Q: A tyrosine sits on a helix amid the hydrophobic residues of this site, offering both a ring to pack against and a hydroxyl for hydrogen bonding. It belongs to a DUF2867 domain-containing protein from Streptomyces.

The target sequence is: MDATEIPTLPFIDEHTTTVEANAAAVWRELDALMHGARGFRVAVSTPGHELALVGHHPFSTYALIFHLDEATSGHTRLTAQTRARFPGRAGTLYRRLVIGTGGHALVVRHMLRRVRKRAPQGRGELRDQPPPTCRQSTT

The starting nanobody is: QVQLVESGGGLVQPGGSLRLSCAASRSISSIIAVGWYRQAPGKERESVASHLIGGVTIYADSVKGRFTISRDNAKNTVYLQMNSLKPEDTAVYYCTTFFMVLDFTSWGQGTQVTVSS

Structure prediction before any mutation:
Amino acid sequence: MDATEIPTLPFIDEHTTTVEANAAAVWRELDALMHGARGFRVAVSTPGHELALVGHHPFSTYALIFHLDEATSGHTRLTAQTRARFPGRAGTLYRRLVIGTGGHALVVRHMLRRVRKRAPQGRGELRDQPPPTCRQSTT
Amino acid sequence: QVQLVESGGGLVQPGGSLRLSCAASRSISSIIAVGWYRQAPGKERESVASHLIGGVTIYADSVKGRFTISRDNAKNTVYLQMNSLKPEDTAVYYCTTFFMVLDFTSWGQGTQVTVSS
Repeated sequence: MDATEIPTLPFIDEHTTTVEANAAAVWRELDALMHGARGFRVAVSTPGHELALVGHHPFSTYALIFHLDEATSGHTRLTAQTRARFPGRAGTLYRRLVIGTGGHALVVRHMLRRVRKRAPQGRGELRDQPPPTCRQSTT
Repeated sequence: QVQLVESGGGLVQPGGSLRLSCAASRSISSIIAVGWYRQAPGKERESVASHLIGGVTIYADSVKGRFTISRDNAKNTVYLQMNSLKPEDTAVYYCTTFFMVLDFTSWGQGTQVTVSS
């Protein structure tokens, strides 16, 4: 699925959280959280701004789109939008079981909460470089 | 999160049968959907069979009538019964769950099925 085809998928839901960290820190945590997740491919990657993932399985063709907006310094609004199609009768039933029960929304909100909790831990910390602390001014 | 371990593969002659098993680390009775994928050398991984809670199944056209997916909630196990095996069924077979709209499950090591004279 090409990134330009994402808008053709039906809108499912959208969840937003505010993270007490700058967009770069939020991006690093989001990228780490989504790294290695199976079943999707990166369709858009604009560090600090947008990460869009696409994929499919027998019950759905889908996109998960993250937008980052640092409207206030040190505070980033992180939005996760889901778009998906559910083919056939099996897809329709799957949608009811996943979306209709609220299960999908809980998982997405859990992912956002993990980013919200973890990104500030990296904020402004220079990097705990491990170590060779003896030389820090190289940055 | 559920860990899945595949087993039951092997070498079999064309026309033979095998039953693959997928053992889950926790109860599968509430897992909405489970499935089997396969990957032959040099090819992309493809869906083979899927089982939705409530009994709805989906099969790839190439295996309809020959393969049957089932789950045994008491044993926390998903099965793939493969009959009338053909050389083109040769692949590593993987089981997975479908937790959300998105596929977040990790692939296991899989189990090799080889159909050869």

How do they meet?

A: Every structure and outcome here is a model's prediction, and none is measured. Numbering runs sequentially along each chain, with no antibody scheme. That tyrosine, target Tyr94, takes backbone hydrogen bonds from binder Phe98 and Met100 in CDR3. CDR1 also rests on it, while CDR2 covers target Pro58, Phe59 and the helix around Leu93.

Q: What do the binder mutations Val56→Pro, Phe98→Ile and Leu102→Arg do?

A: Predicted affinity decreases, so the start remains the running best. In CDR2, Pro56 still meets target Ala90, and in CDR3, Arg102 reaches target Val107. But Ile98 loses target Pro58 and Tyr94, including the hydrogen bond. That may be the cost, though no mutation is isolated.

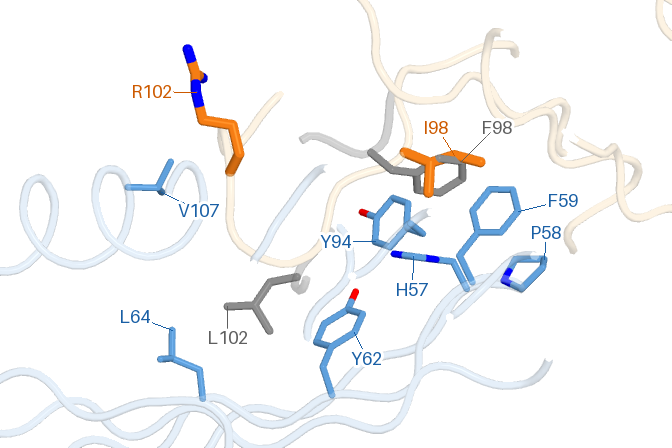
Phe98→Ile and Leu102→Arg near target Phe59, Tyr94 and Val107, with old side chains gray, new ones orange and target residues blue. Only one of the repeated predictions is pictured each time, with dashes for its possible hydrogen bonds; the text goes by what most predictions agree on, which may be fewer bonds.

Q: What about Ala33→Pro in CDR1?

A: It is predicted to be very harmful and is dropped. Alanine sits against target Phe59 and Tyr94; with proline, no reliable binding arrangement emerges. Its ring may constrain the backbone in a way this fit cannot accommodate.

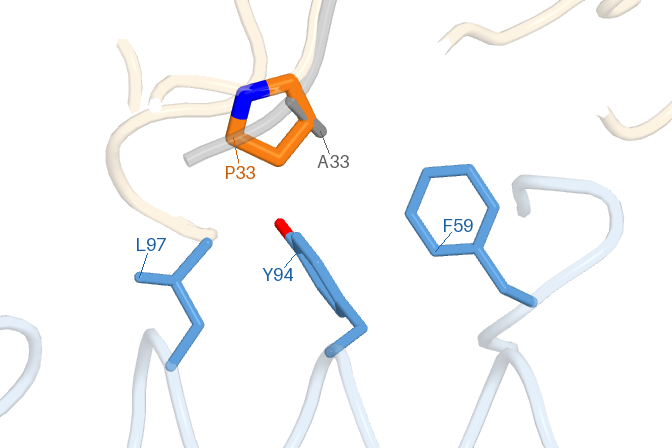
Ala33→Pro beside target Phe59, Tyr94 and Leu97.

Q: And Phe104→Tyr in CDR3?

A: Predicted affinity is about unchanged, and the start stays. Phenylalanine touches target Met111, whereas tyrosine finds no lasting partner, suggesting that this contact contributes little.

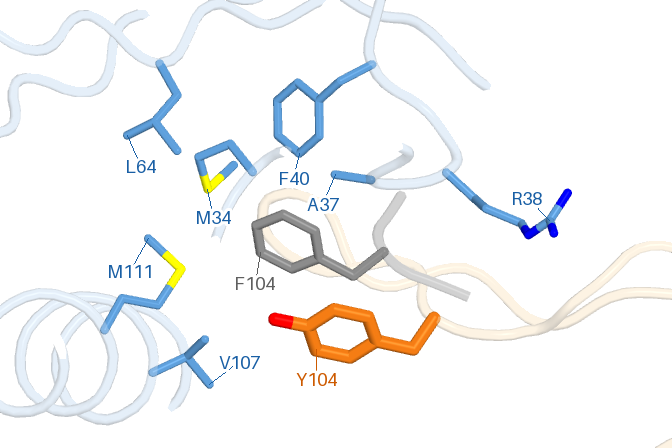
Phe104→Tyr near target Ala37, Phe40 and Met111.

Q: How do Ser50→Tyr, Leu52→Tyr and Val101→Met fare?

A: They are expected to reduce affinity sharply and are discarded. In the start, CDR2's Ser50 and Leu52 both touch target Phe59, and CDR3's Val101 meets target His104. The variant cannot be placed with confidence, so crowding by the two new rings is only a guess.

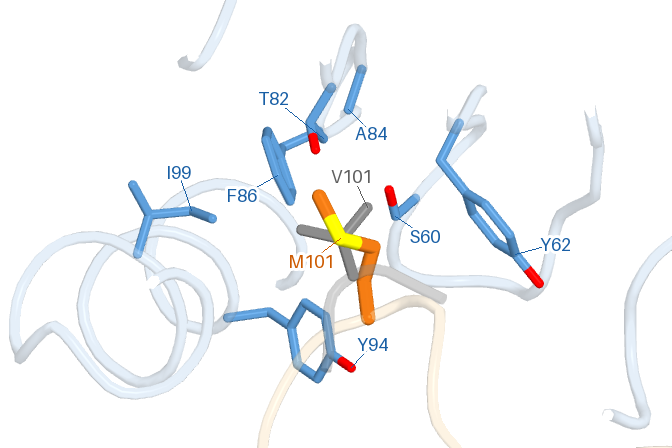
Val101→Met with target Tyr62, Phe86 and Tyr94.

Q: What comes of Phe99→Leu, Met100→Gly and Leu102→Ile, all in CDR3?

A: The set is predicted to be harmless, but brings no gain and is not kept. Binder position 99 gives up target Val107, position 100 loses target His104, and Phe98 loses its hydrogen bond. In return, Gly100 adds a backbone bond to target His57, and Ile102 settles against target Phe40 and Tyr62. These changes may cancel out.

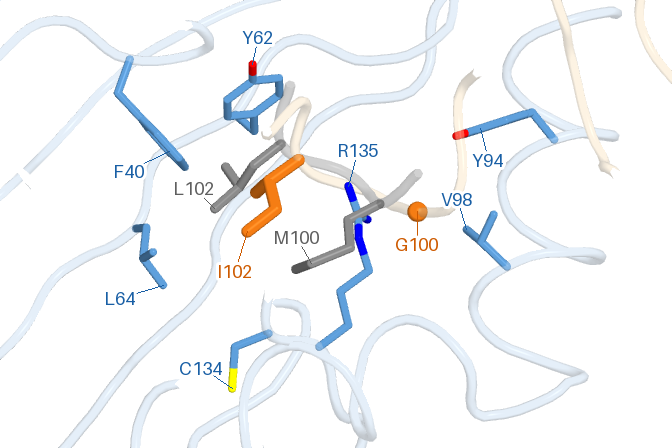
Met100→Gly and Leu102→Ile near target Phe40, Tyr62 and Tyr94.

Q: What does Ile32→Ser do in CDR1?

A: It is inferior by the score, so isoleucine stays. Serine still reaches target Tyr94 and Leu97 but loses Val98. A small polar side chain probably covers this greasy helix face less well.

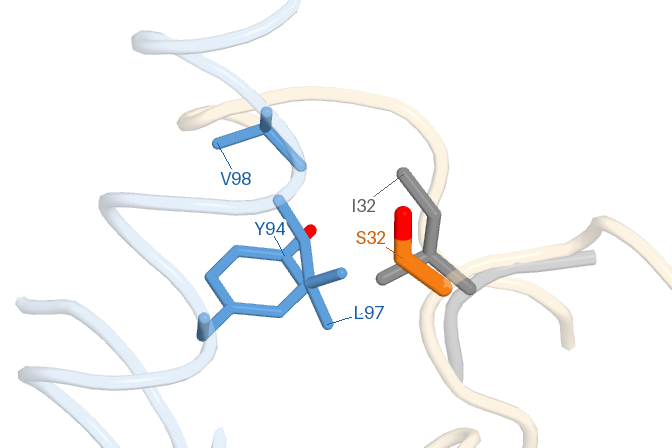
Ile32→Ser against target Tyr94, Leu97 and Val98.

Q: How about Ser50→Gly, Leu52→Lys and Asp103→Tyr?

A: Predicted affinity decreases greatly, and the set is rejected. No dependable complex is modelled. Binder Leu52 normally lies among target Phe59, Leu93, Tyr94 and Leu97, where burying a charge could be costly. Glycine may also loosen CDR2, while Asp103 in CDR3 has no stable contact to lose.

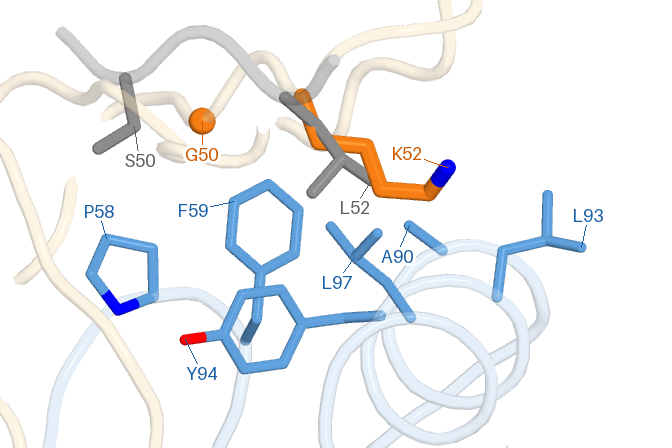
Leu52→Lys and Ser50→Gly by target Phe59, Leu93 and Leu97.

Q: And Ser50→Asn, Leu52→Ile and Ile58→Thr, within CDR2?

A: Together they are predicted to be harmful and are left behind. Asn50 keeps serine's partners, but Ile52 trades target Tyr94 and Leu97 for Ala90. Thr58 loses target Pro58 and Phe59 and only grazes Ala90. Thinner hydrophobic cover is a plausible cause.

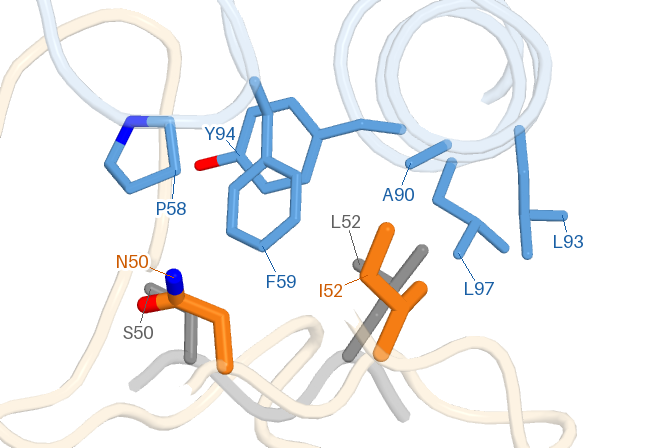
Leu52→Ile and Ser50→Asn near target Pro58, Phe59 and Ala90.

Q: What happens with Ala33→Pro, Ser50→Ile and Asp103→Pro?

A: This trial is far inferior by the score, and the start stands. Ala33 and Ser50 are small residues against target Phe59, and the variant has no trustworthy placement. Added bulk or backbone restriction could be responsible.

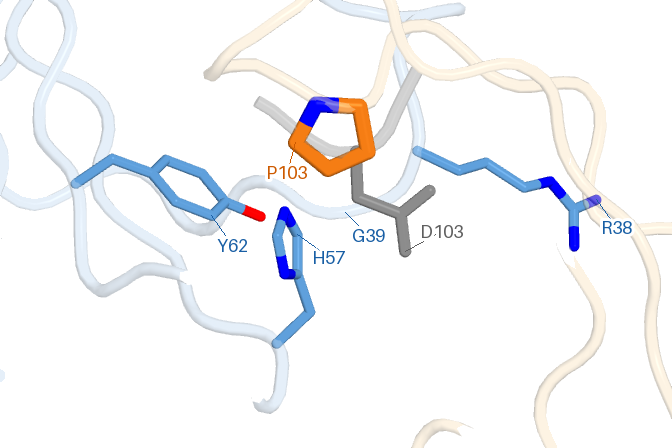
Asp103→Pro with target Arg38, Gly39, His57 and Tyr62.

Q: What about Phe98→Leu?

A: Predicted affinity increases, making this the running best. Leucine gives up packing against target Pro58 and Tyr94, but keeps His57, Phe59 and the Tyr94 hydrogen bond. It adds a backbone bond to target His57, while binder Val101 reaches target Leu64. Leucine may let the loop settle in a way that isoleucine, branched nearer the backbone, does not, although that earlier trial includes other mutations.

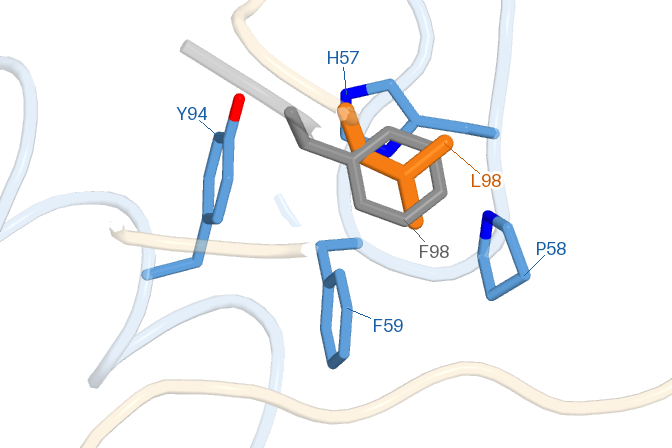
Phe98→Leu among target His57, Pro58, Phe59 and Tyr94.

Q: How does Phe104→Tyr do on this background?

A: It is expected to leave affinity much the same and is not adopted. Phenylalanine here rests on target Ala37; tyrosine merely brushes target Leu33, Ala37 and Met111. Binder Arg45 also comes near the similarly charged target Arg38.

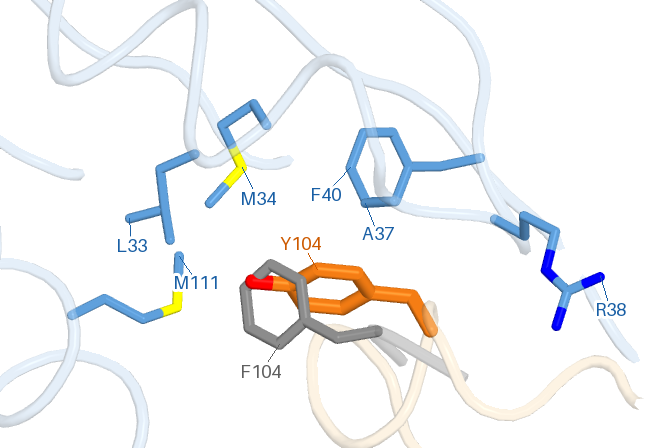
Phe104→Tyr beside target Leu33, Ala37 and Met111.

Q: And Ala33→Pro, Leu102→Pro and Phe104→Tyr together?

A: The combination is expected to enhance affinity, and all three carry forward. The nanobody shifts on the target. Pro33 meets target Tyr94 and Val98, leaving Phe59. Position 102 moves from target Val107 and Met111 to Phe40 and Leu64, and position 104 from target Ala37 to Val107. Binder Ile32 loses its helix contacts, while binder Ile31, Tyr37 and Val56 gain target Gly103, Pro58 and Leu97, respectively.

Pro33 alone is predicted to be very harmful in the start, so context evidently matters. Perhaps a reshaped CDR3 permits a fit that suits it, but no single mutation can take the credit.

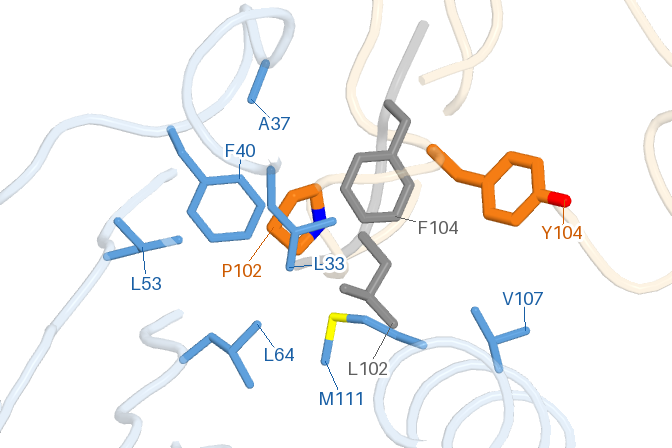
Leu102→Pro and Phe104→Tyr near target Phe40, Leu64 and Val107.

Q: What follows from Ser29→Phe, Gly54→Leu and Leu98→Phe?

A: The result is superior by the score and becomes the running best. Phe29 in CDR1 and Leu54 in CDR2, at positions previously without steady partners, just skim target Val107 and Leu97, respectively. The restored Phe98 regains target Pro58, and binder Leu52 picks up target Phe59 and Leu93. Some contacts go, including a backbone bond between binder Thr105 and target Gly39. Fuller packing around target Pro58 and Phe59 may outweigh the losses.

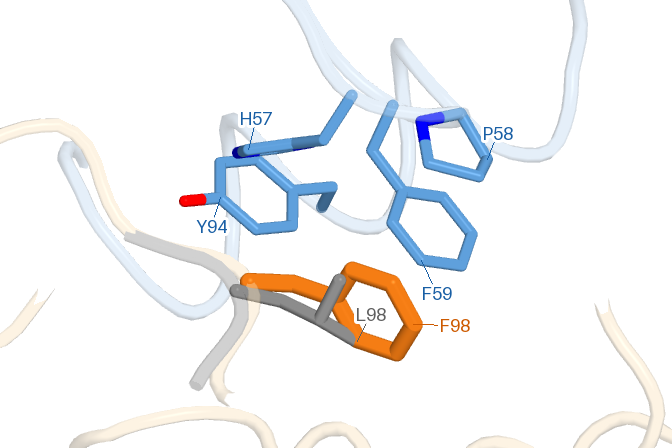
Leu98→Phe among target His57, Pro58, Phe59 and Tyr94.

Q: How do Ile58→Asn, Met100→Ile and Tyr104→Phe compare?

A: A large decrease in predicted affinity rules them out. In the running best, Ile58 covers target Phe59, Tyr104 meets target Val107, and Met100 nestles among target Tyr62, Phe86, Tyr94 and His104. The variant has no convincing bound arrangement. Branched isoleucine may fit that aromatic pocket less well than flexible methionine, and polar asparagine may suit target Phe59 poorly.

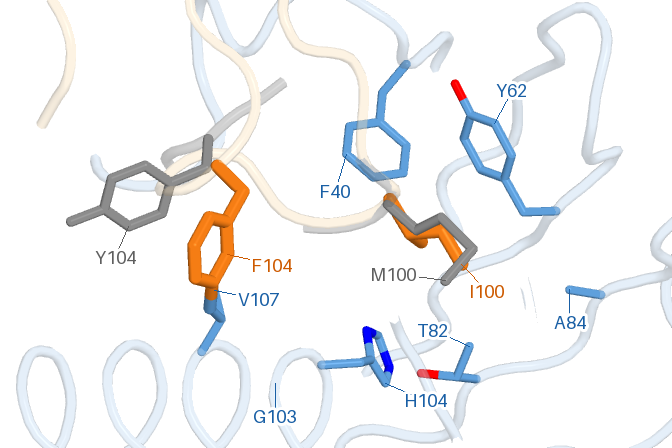
Met100→Ile and Tyr104→Phe near target Tyr62, His104 and Val107.

Q: What does Ile53→Val do in CDR2?

A: It is predicted to be harmless without helping, so Ile53 remains. Both side chains touch target Leu97, and the extra carbon seems dispensable.

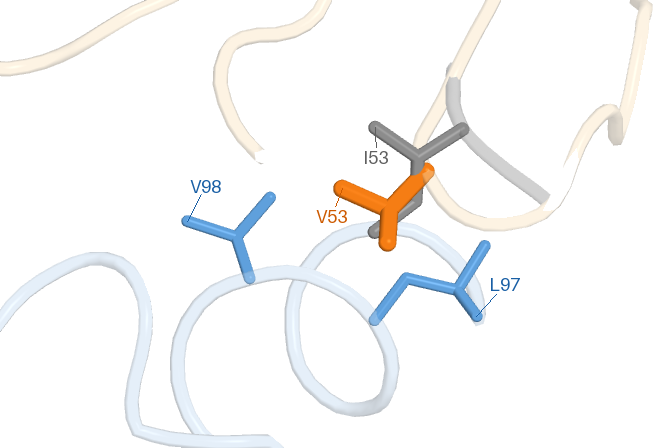
Ile53→Val beside target Leu97 and Val98.

Q: And Ser50→Tyr, Val101→Asn and Thr105→Glu?

A: They are expected to reduce affinity severely and are not kept. Beforehand, Ser50 touches target Phe59, Val101 lies on target Val107 and Met111, and CDR3's Thr105 meets target Gly39 and Phe40. Afterwards the placement is too uncertain to read. Bulk at position 50, or polarity and charge against nonpolar surfaces, could explain it.

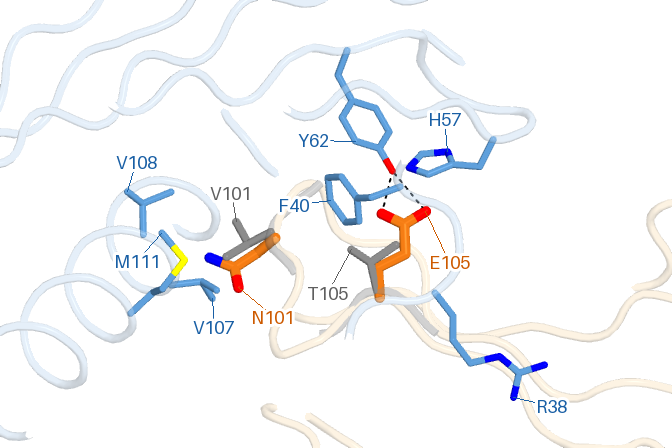
Thr105→Glu and Val101→Asn with target Phe40, Val107 and Met111.

Q: Which design is best overall?

A: The one carrying Ser29→Phe, Ala33→Pro, Gly54→Leu, Leu102→Pro and Phe104→Tyr, with Phe98 restored. Its predicted affinity is far above the start's, and its interface is modelled with confidence.

Its sequence is: QVQLVESGGGLVQPGGSLRLSCAASRSIFSIIPVGWYRQAPGKERESVASHLILGVTIYADSVKGRFTISRDNAKNTVYLQMNSLKPEDTAVYYCTTFFMVPDYTSWGQGTQVTVSS

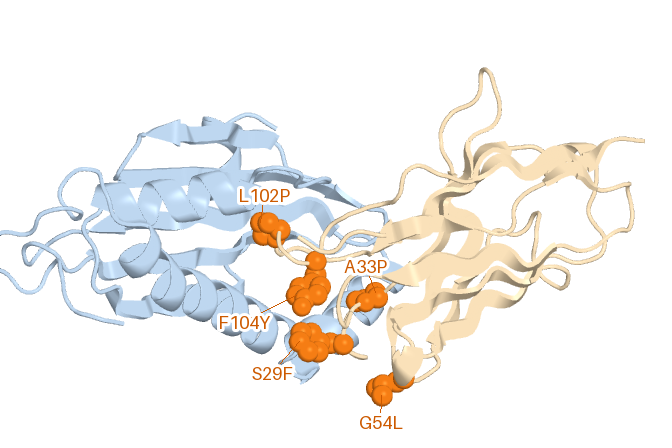
The whole final complex, with the target pale blue, the binder pale orange and side chains that differ from the start as orange spheres.

Q: What does this target want from a binder?

A: The predictions favor a largely hydrophobic CDR3 anchored by backbone hydrogen bonds to target Tyr94 and His57. That means phenylalanine or leucine at binder position 98, depending on context, Met100 in the aromatic pocket, Val101 and Tyr104 against target Val107, and Pro102 against target Leu33, Phe40 and Leu64. Binder Asp103 adds a salt bridge to target Arg114.

In CDR2, they favor a small residue at 50 and aliphatic side chains at 52, 53 and 58, covering target Phe59, Leu93 and Leu97. They disfavor combinations that put bulk at binder position 50, a charge or ring at 52, or polar residues at 58 or 101, though none of these is isolated. Binder Pro33 is favored only in the shifted fit, alongside Pro102 and Tyr104, so those three are best treated as a set.